Biochemist: The target is bacterial phosphoribosylglycinamide formyltransferase.

Its sequence is: MGLKIGVLASGGGSNLQSILDACGEGRLDGKVLVVISDNPHAFALERACKYGAATVVIELDRGESREAHDEKIVAAMRGYGVDTIAMAGYMLMVTPVLLRAFPGRVLNIHPALLPSFPGLHVQKAAIDHGAKFSGCTVHFVDENMDTGPIIIQAVVPVRDDDTEKTLGARILREEHRIYPQALQYLAEGRLKIVGRRVLLMPQSPGSGALHNPAVSS

The starting minibinder is: MNKEFRELAKEILEMYLKGKTIEEGIEEGSIAEDYIDDPEVFREILEKDPKRFFLYFFYALSKEEVKEILEEMKKKHPNINPEIVEILR

Modelled complex:
């Protein structure tokens, strides 16, 4: 019924936390089943434990190919019954092994208005370039970094007195709004990929039950 | 080796050697915010468990990469704290 979410995280996991909160509060029709990290020290694993999601550490072994590492991730995600992968501060590049195992079901969030400012230090790049607007982007993941079809974006102003910290905090608040929203649209079956575009389909009248008289929620 | 992991680890160590807080490093643009999305959590970890804090950022680096970063930092900060060198060995 709802999404069966596996999260990839290497770090603190504030976007993981926003997804967990949205699930617990009923704003996202889904459940985080497992959090997988390449970093045994990631704070995201503690967030997962506190909310009752499984945790798995899959370190990148010395000399191991990225494809072999991703095979372990695929096996773990399938073992927990995951149907949707959310990348939330995952530091490793994913390979076609992972993408082909979950076609159209791997999402990421980036703290810029893609296609502008991919990569690191994006707030610094935006400020130094003199951008007047910045924001964040939720997108499907394809084989290239930060280039998959865009699901939803949030735009924020860049103020003359912004630092990376103040701009980053403004953007992060919007990340925590749009990432659960993108997942909710996916849960509703409302995302249609057409070439490079993701269209938001209306809820079908035939799929929405009407109640007469109304029932309480 | 991922260049982004090496650069981030180096930025974090330099921030610490300059006596900067994580929040100050982000505000000044000297460390990448992309991987520090909850600075209060990382500040608390640094205060209570500095070994865990540095292992978090240095975990994926080889011993050769860590040695190179330490050598570079010693040139820029000749009075590097011996405790940090021991943590990263």
């Amino acid at each position: 019924m709802g999404l069966k979410i596996g999260v990839l995280a290497s770090g603190g996991g504030s976007n993981l936390q926003s997804i967990l909160d949205a699930c617990g509060e009923g704003r996202l029709d889904g459940k985080v089943l497992v959090v997988i990290s390449d970093n045994p020290h990631a704070f995201a694993l503690e967030r997962a434990c506190k909310y009752g999601a499984a945790t798995v550490v899959i370190e990148l072994d010395r000399g191991e190919s990225r494809e072999a590492h991703d095979e372990k991730i695929v096996a773990a995600m399938r073992g927990y019954g995951v149907d949707t992968i959310a990348m939330a501060g995952y530091m490793l590049m994913v390979t076609p092994v992972l993408l082909r195992a979950f076609p159209g079901r791997v999402l990421n969030i980036h703290p810029a208005l893609l296609p502008s400012f991919p990569g690191l230090h994006v707030q610094k790049a935006a400020i130094d370039h003199g951008a007047k607007f910045s924001g964040c982007t939720v997108h499907f993941v394809d084989e290239n970094m930060d280039t998959g079809p865009i699901i939803i974006q949030a735009v924020v102003p860049v103020r003359d007195d912004d630092t990376e910290k103040t701009l980053g905090a403004r953007i992060l608040r919007e990340e925590h709004r749009i990432y659960p929203q993108a997942l909710q649209y996916l849960a509703e079956g409302r995302l249609k990929i057409v070439g490079r575009r993701v269209l938001l389909m209306p809820q079908s009248p035939g799929s929405g039950a009407l109640h007469n008289p109304a029932v309480s929620s | 080796m991922n260049k982004e992991f090496r650069e981030l680890a180096k930025e974090i160590l330099e921030m610490y050697l300059k006596g900067k807080t994580i929040e100050e490093g982000i505000e000044e643009g000297s460390i990448a915010e992309d991987y520090i999305d909850d600075p209060e959590v990382f500040r608390e970890i640094l205060e209570k468990d500095p070994k865990r804090f540095f292992l978090y950022f240095f975990y994926a680096l080889s011993k050769e990469e860590v040695k190179e970063i330490l050598e570079e930092m010693k040139k820029k900060h000749p009075n590097i704290n011996p405790e940090i060198v021991e943590i990263l060995r």

Structural biologist: Every structure and every effect on binding here comes from computation, not experiment.

Biochemist: The first design is F5M/I26W/R52V. The binder's Phe5 rests on target Met91, Ile26 lies against target Lys165, and Arg52 forms a salt bridge with target Glu46. With these replacements, would binding get stronger?

Structural biologist: No, it is predicted to weaken, and the binder has no reliable placement. Valine cannot keep the salt bridge, which may contribute, but the effects are inseparable. The starting design remains the incumbent, the best so far and the basis for the next design.

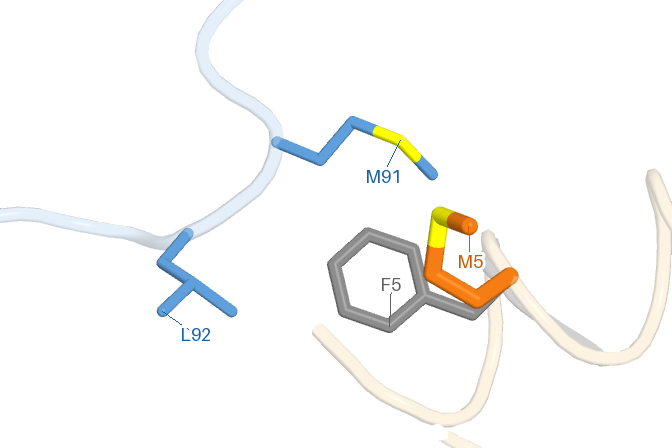
F5M overlaid on the earlier pose near target Met91 and Leu92, with the old side chain gray, the new one orange and target residues blue. In every panel, a dashed line is a polar contact in that particular model; a bond that most other predictions lack is treated as absent in the text.

Biochemist: The binder's loop residue Ile31 only grazes target His121 and Glu164. Should I expect I31V to leave binding intact, or change it?

Structural biologist: Expect a change for the worse, so the incumbent stays. The modelled arrangement becomes uncertain, which such marginal contacts don't explain.

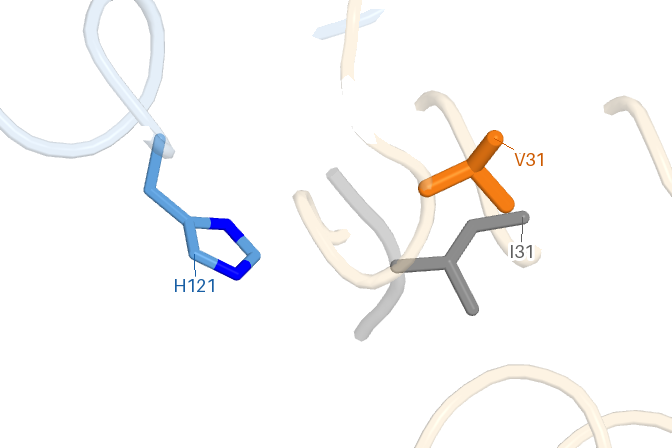
I31V on the earlier pose, beside target His121.

Biochemist: F5K/E27D/V41A alters the binder's Phe5, Glu27 and Val41, which meet target Met91, Thr163 and Phe43, respectively. Is it harmful or helpful?

Structural biologist: Harmful, by prediction, and it is dropped. No dependable complex emerges. Lysine brings charge to a nonpolar contact and the other replacements shorten side chains, so packing may suffer in several places.

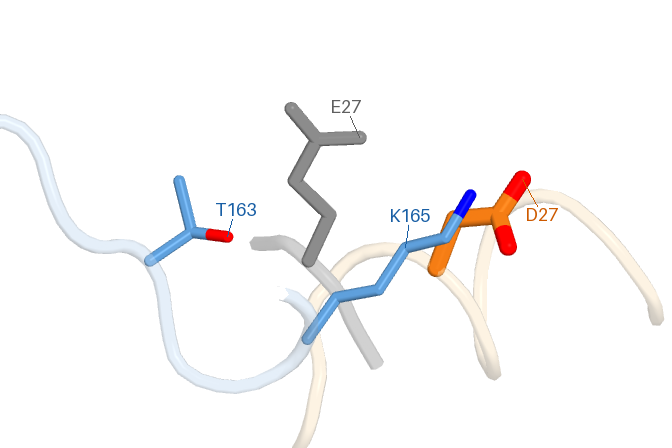
E27D superimposed on the earlier pose, with target Thr163 and Lys165.

Biochemist: In the binder, Asn2 hydrogen-bonds to the backbone of target Met91, while Ile26 and Glu27 touch target Lys165 and Thr163. Which binds more strongly, N2F/I26H/E27S or the incumbent?

Structural biologist: The incumbent is predicted to, and it stays. The variant's position is unresolved. Phenylalanine's side chain cannot make asparagine's hydrogen bond, and the second helix may also lose packing.

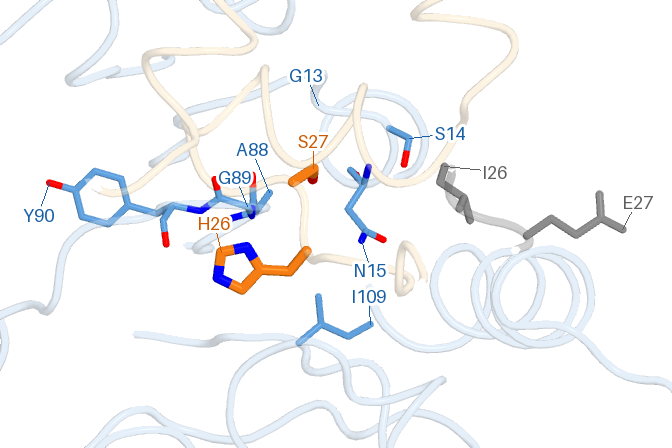
I26H/E27S on the earlier pose, with target residues including Ser14, Asn15 and Tyr90.

Biochemist: Tyr56, in the binder's fourth helix, contacts target Gly11, Asn39, His41 and Ala42, and its backbone hydrogen-bonds to that asparagine. Is binding gained or reduced with Y56M?

Structural biologist: Gained, by a large predicted margin, making this the incumbent. Met56 keeps the backbone bond but packs only against target His41. Perhaps a slender, flexible side chain lets the helix settle better against this loop, even though it touches less.

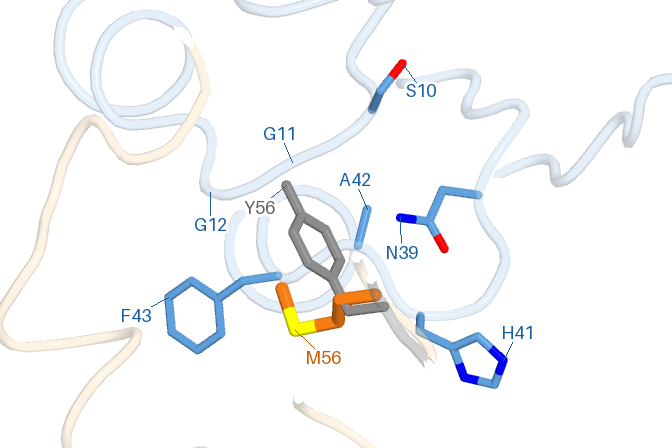
Y56M among target Gly11, Asn39, His41 and Ala42.

Biochemist: I31V/M56A/N81D replaces that methionine, the binder's marginal Ile31, and its Asn81, a loop residue with no lasting target contact. Would this design bind more strongly?

Structural biologist: No, computed binding weakens sharply, so Met56 stays. Ala56 retains the backbone bond but loses the packing on target His41. Val31 only brushes target Glu164, Asp81 still has no partner, and binder Ile26 loses its own contact with that glutamate. Alanine is plausibly too short, though it isn't tested alone.

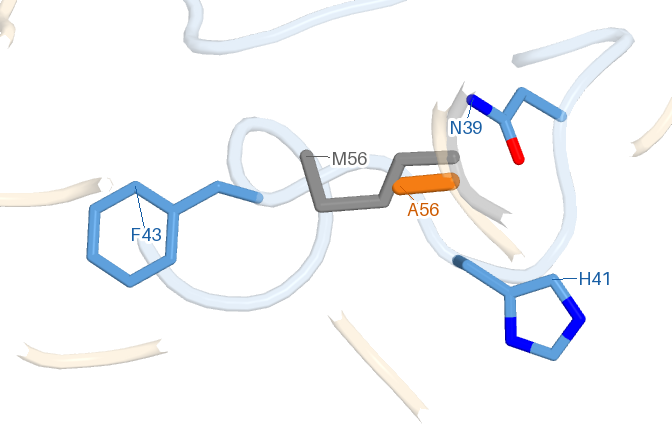
M56A with target Asn39, His41 and Phe43.

Biochemist: Binder Phe42 lies on target Gly12, and binder Lys63 skims target Arg62. The binder's Tyr59 sits against target Asp38 and Asn39, hydrogen-bonding to the aspartate. Does F42Y/Y59L/K63W leave binding intact?

Structural biologist: Predicted binding changes greatly for the worse, and the incumbent holds. There is no trustworthy pose to inspect, but leucine lacks tyrosine's ring and hydroxyl, making Y59L one suspect.

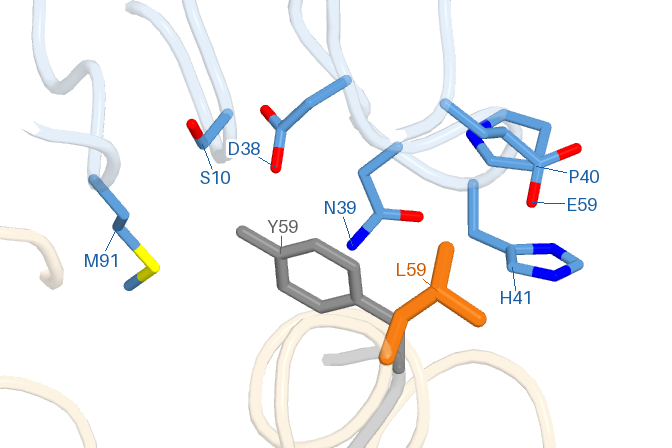
Y59L near target Asp38, Asn39 and Pro40.

Biochemist: With E23R/E27R/V41I, the binder's Glu23, Glu27 and Val41 change where they touch target Lys165, Thr163 and Phe43, in that order. Helpful or harmful?

Structural biologist: Harmful in the prediction, so it isn't kept. Ile41 preserves its contact, but Arg23 disengages and Arg27 lies against target Lys165, positive beside positive. Binder Ile26 and Ala32 also lose packing on target Glu164 and His121. Charge repulsion is a likely contributor.

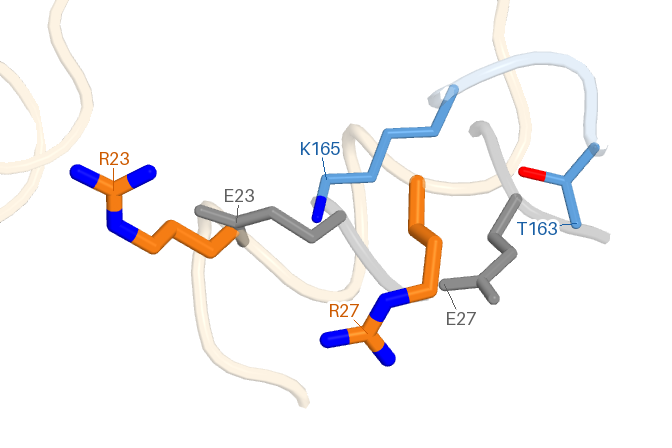
E23R/E27R beside target Thr163 and Lys165.

Biochemist: Binder Leu8 grazes target Met91, binder Leu55 leans on target His41, and the binder's loop residue Asp37 nestles against target Ser14, hydrogen-bonding to its side chain and backbone. How does L8V/D37H/L55M rank against the incumbent?

Structural biologist: The incumbent is expected to bind more strongly and remains. Val8 brushes target Leu120, Met55 keeps its contact, and binder Glu33 gains one with target Gly168. His37 bonds to target Ser14 and reaches Leu172, but loses the bond to the serine's backbone. Aspartate may be the better acceptor there.

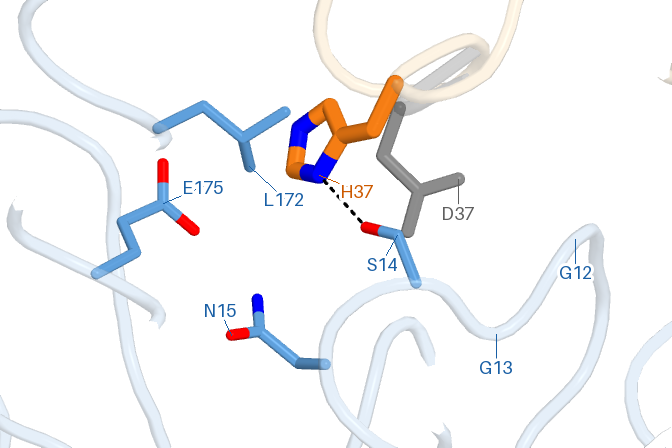
D37H with target Ser14 and Leu172.

Biochemist: In the incumbent's fourth helix, Arg52 pairs with target Glu46 and hydrogen-bonds to the backbone of target His41. Is binding gained or reduced with R52L?

Structural biologist: Reduced, as modelled, so arginine stays. Leu52 touches target His41 but makes neither polar interaction. As a lone replacement, it suggests that nonpolar contact cannot make up for arginine's charged, hydrogen-bonding tip.

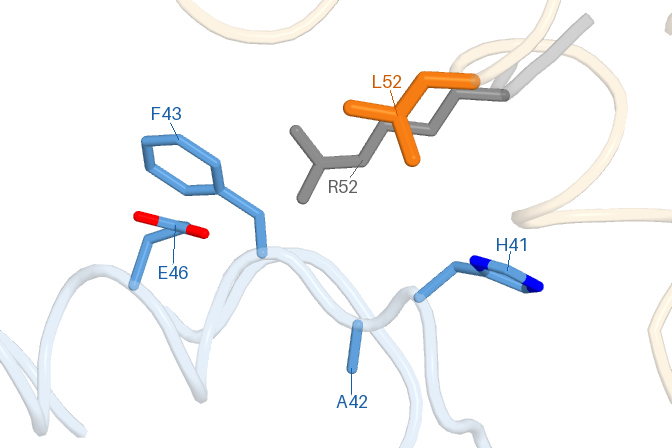
R52L alongside target His41 and Glu46.

Biochemist: The binder's Phe5 covers target Met91 and Leu92, its Ala32 meets target His121, and its Asp37 holds target Ser14. If it carried F5D/A32R/D37L, would binding strengthen?

Structural biologist: No, it is predicted to be far weaker, and the design is discarded. Its placement is unreliable. Charge on a greasy patch, bulk in place of alanine and lost hydrogen bonds could each contribute.

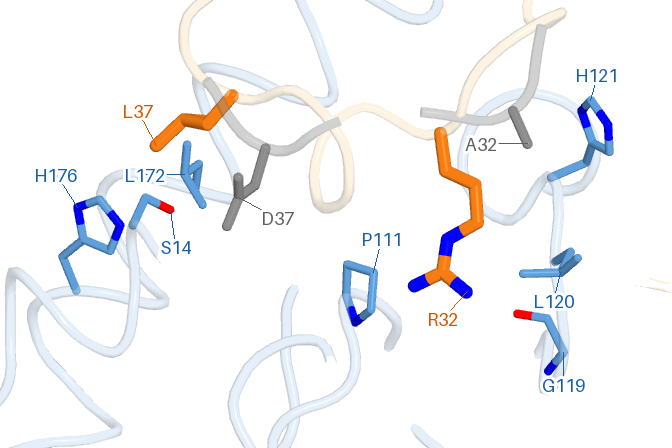
A32R/D37L laid over the earlier pose, with target Ser14, His121 and Leu172.

Biochemist: G29F/D37S/L55S replaces binder Asp37 at target Ser14, binder Leu55 at target His41, and a loop glycine that skims target His121, Lys124 and Glu164. Should I expect binding to change?

Structural biologist: Yes, expect it to be much worse, leaving the incumbent in place. No clear binding mode appears. The serines may be too short to preserve those contacts, and losing glycine could strain the binder's loop.

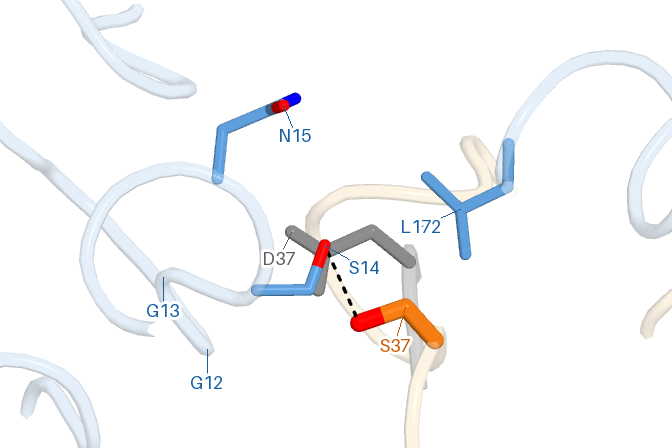
D37S near target Gly13, Ser14 and Asn15.

Biochemist: Binder Glu23 touches target Lys165, Ile31 grazes target His121 and Glu164, and Phe42, in the third helix, rests on target Gly12. Is E23D/I31V/F42Y harmful or helpful?

Structural biologist: Helpful, the prediction says, and all three replacements enter the incumbent. Asp23 adds a salt bridge to target Lys165, and Tyr42 adds a hydrogen bond to the backbone of target Gly12, both keeping their packing. Either could explain the gain. Val31 remains peripheral and was unfavorable alone in the starting design, so it may be a passenger.

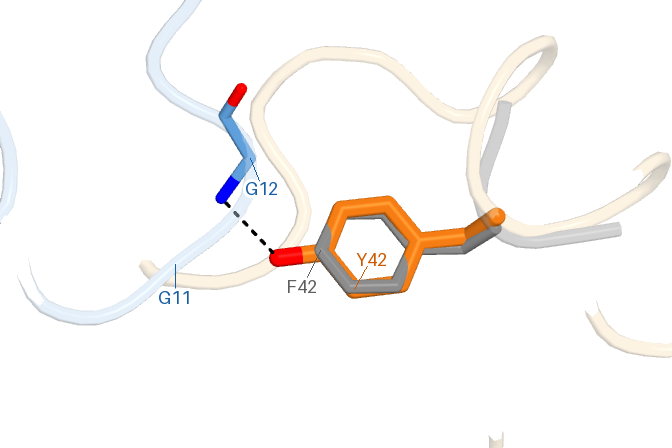
F42Y beside target Gly11 and Gly12.

Biochemist: D23W/E33T/R52M changes the binder's Asp23 and Arg52, paired with target Lys165 and Glu46, and its Glu33, now against target Gln123. Which binds more strongly, this design or the incumbent?

Structural biologist: The incumbent, by a wide computed margin, so it stands. The variant cannot be placed with confidence. Neither salt bridge can form with these side chains, which probably matters.

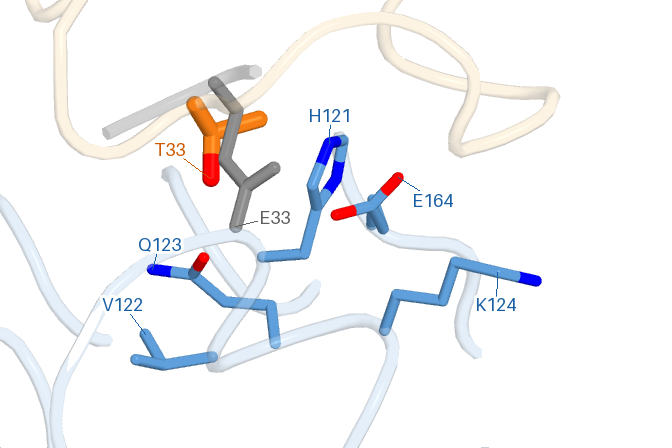
E33T with target His121, Gln123 and Glu164.

Biochemist: In the binder, Glu11 touches and hydrogen-bonds to target His121, while Tyr35 and Leu55 lie against target Met91 and His41. Is binding gained or reduced with E11P/Y35H/L55F?

Structural biologist: Predicted binding is reduced, and nothing carries forward. Phe55 keeps its contact, but Pro11 disengages and His35 merely brushes target Leu120 and His121. Binder Glu4 and Asp34 also stop packing against that leucine. Besides removing a hydrogen bond, proline may distort the first helix.

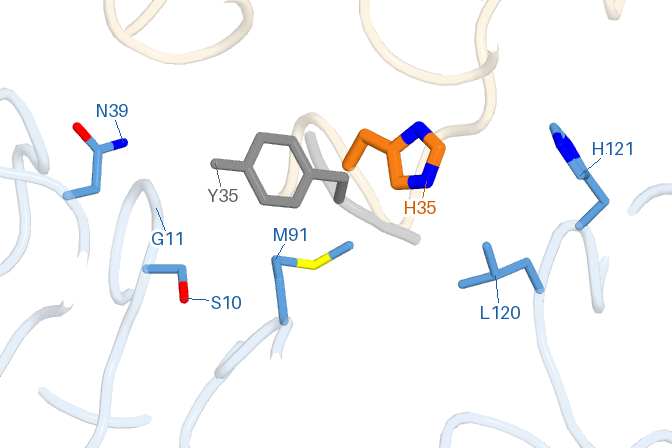
Y35H among target Met91, Leu120 and His121.

Biochemist: The binder's loop residue Asp34 contacts target Leu120 and Val122 and hydrogen-bonds to the target backbone at His121 and Val122. D34V/D37Q/R52V replaces it along with the partners of target Ser14 and Glu46. Would binding get stronger?

Structural biologist: No, modelled binding falls steeply, and the incumbent is retained. The geometry is uncertain, but valine side chains offer neither hydrogen bonds nor charge, so several polar anchors probably go at once.

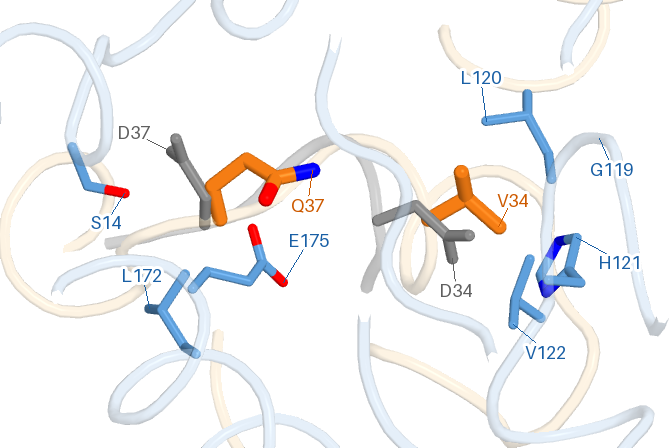
D34V/D37Q on the earlier pose, with target Ser14, His121 and Val122.

Biochemist: Binder Ile26 and Tyr35 meet target Lys165 and Met91, and binder Met56 engages target Asn39 and His41. Should I expect I26A/Y35L/M56L to leave binding intact?

Structural biologist: No, expect a large change for the worse, so it is set aside. Both leucines keep their predecessors' contacts, while Ala26 scarcely reaches target Glu164 and Lys165, and binder Ala32 loses target His121. Looser packing may contribute, but the contacts don't fully explain so large a drop.

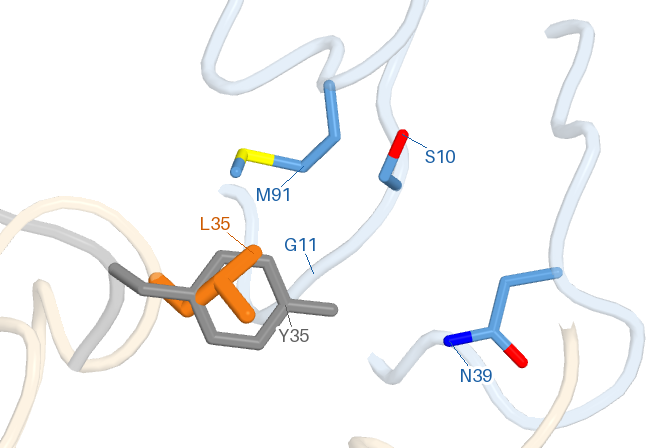
Y35L near target Gly11, Asn39 and Met91.

Biochemist: The binder's Glu4 rests on target Leu120, its Glu28 has no stable partner, and its loop residue Glu33 touches target Gln123. Is E4I/E28D/E33Y harmful or helpful?

Structural biologist: Helpful, as computed, and it becomes the incumbent. Tyr33 lies against target Gly168 and Ala169, whose small size plausibly leaves room for a ring on that helix. Ile4 only skims target Met91 and Leu120, and Asp28 stays unengaged. Binder Asp23 loses packing on target Lys165, and binder Asp37 loses its packing and backbone bond with target Ser14. Tyrosine may outweigh those losses, but its effect isn't isolated.

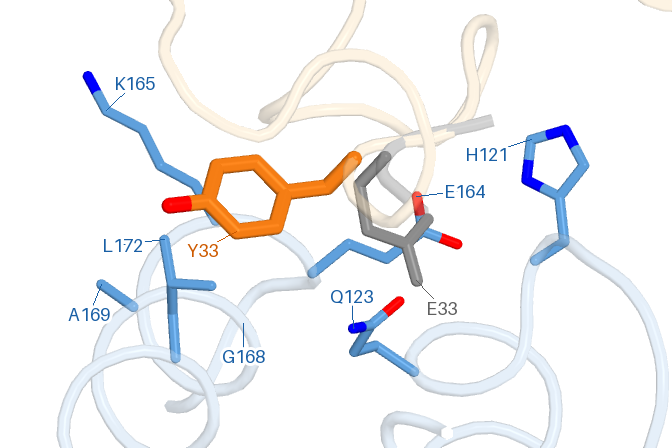
E33Y with target Gln123, Gly168 and Ala169.

Biochemist: Which design is best overall?

Structural biologist: This incumbent, carrying E4I/E23D/E28D/I31V/E33Y/F42Y/Y56M. It is predicted to bind far better than the start, with a confidently modelled interface.

Its sequence is: MNKIFRELAKEILEMYLKGKTIDEGIEDGSVAYDYIDDPEVYREILEKDPKRFFLMFFYALSKEEVKEILEEMKKKHPNINPEIVEILR

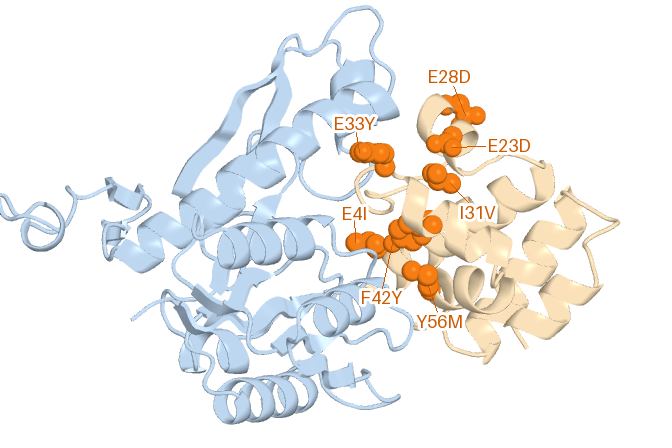
The whole final complex, with the target pale blue, the binder pale orange and side chains that differ from the start as orange spheres.

Biochemist: So what does this target want from a binder?

Structural biologist: The predictions most clearly favor two residues in the binder's fourth helix: flexible Met56 against target His41, and positive Arg52 beside target Glu46. Single replacements support both.

Grouped replacements give less certain support to an acidic binder residue at 23 near target Lys165, Tyr42 bonding to the backbone of target Gly12, and Tyr33 over target Gly168 and Ala169. The favored designs also keep binder Glu11, Asp34 and Asp37 for hydrogen bonds around target His121 and Ser14, and binder Tyr59 for target Asp38. Nonpolar packing comes from binder Phe5 and Tyr35 on target Met91, and from binder Ile26, Val41 and Leu55 on target Lys165, Phe43 and His41.

The predictions disfavor designs that put positive charge near target Lys165, charge at binder position 5 or proline in the first helix, as well as those that strip out polar anchors or trim packing residues to alanine or serine.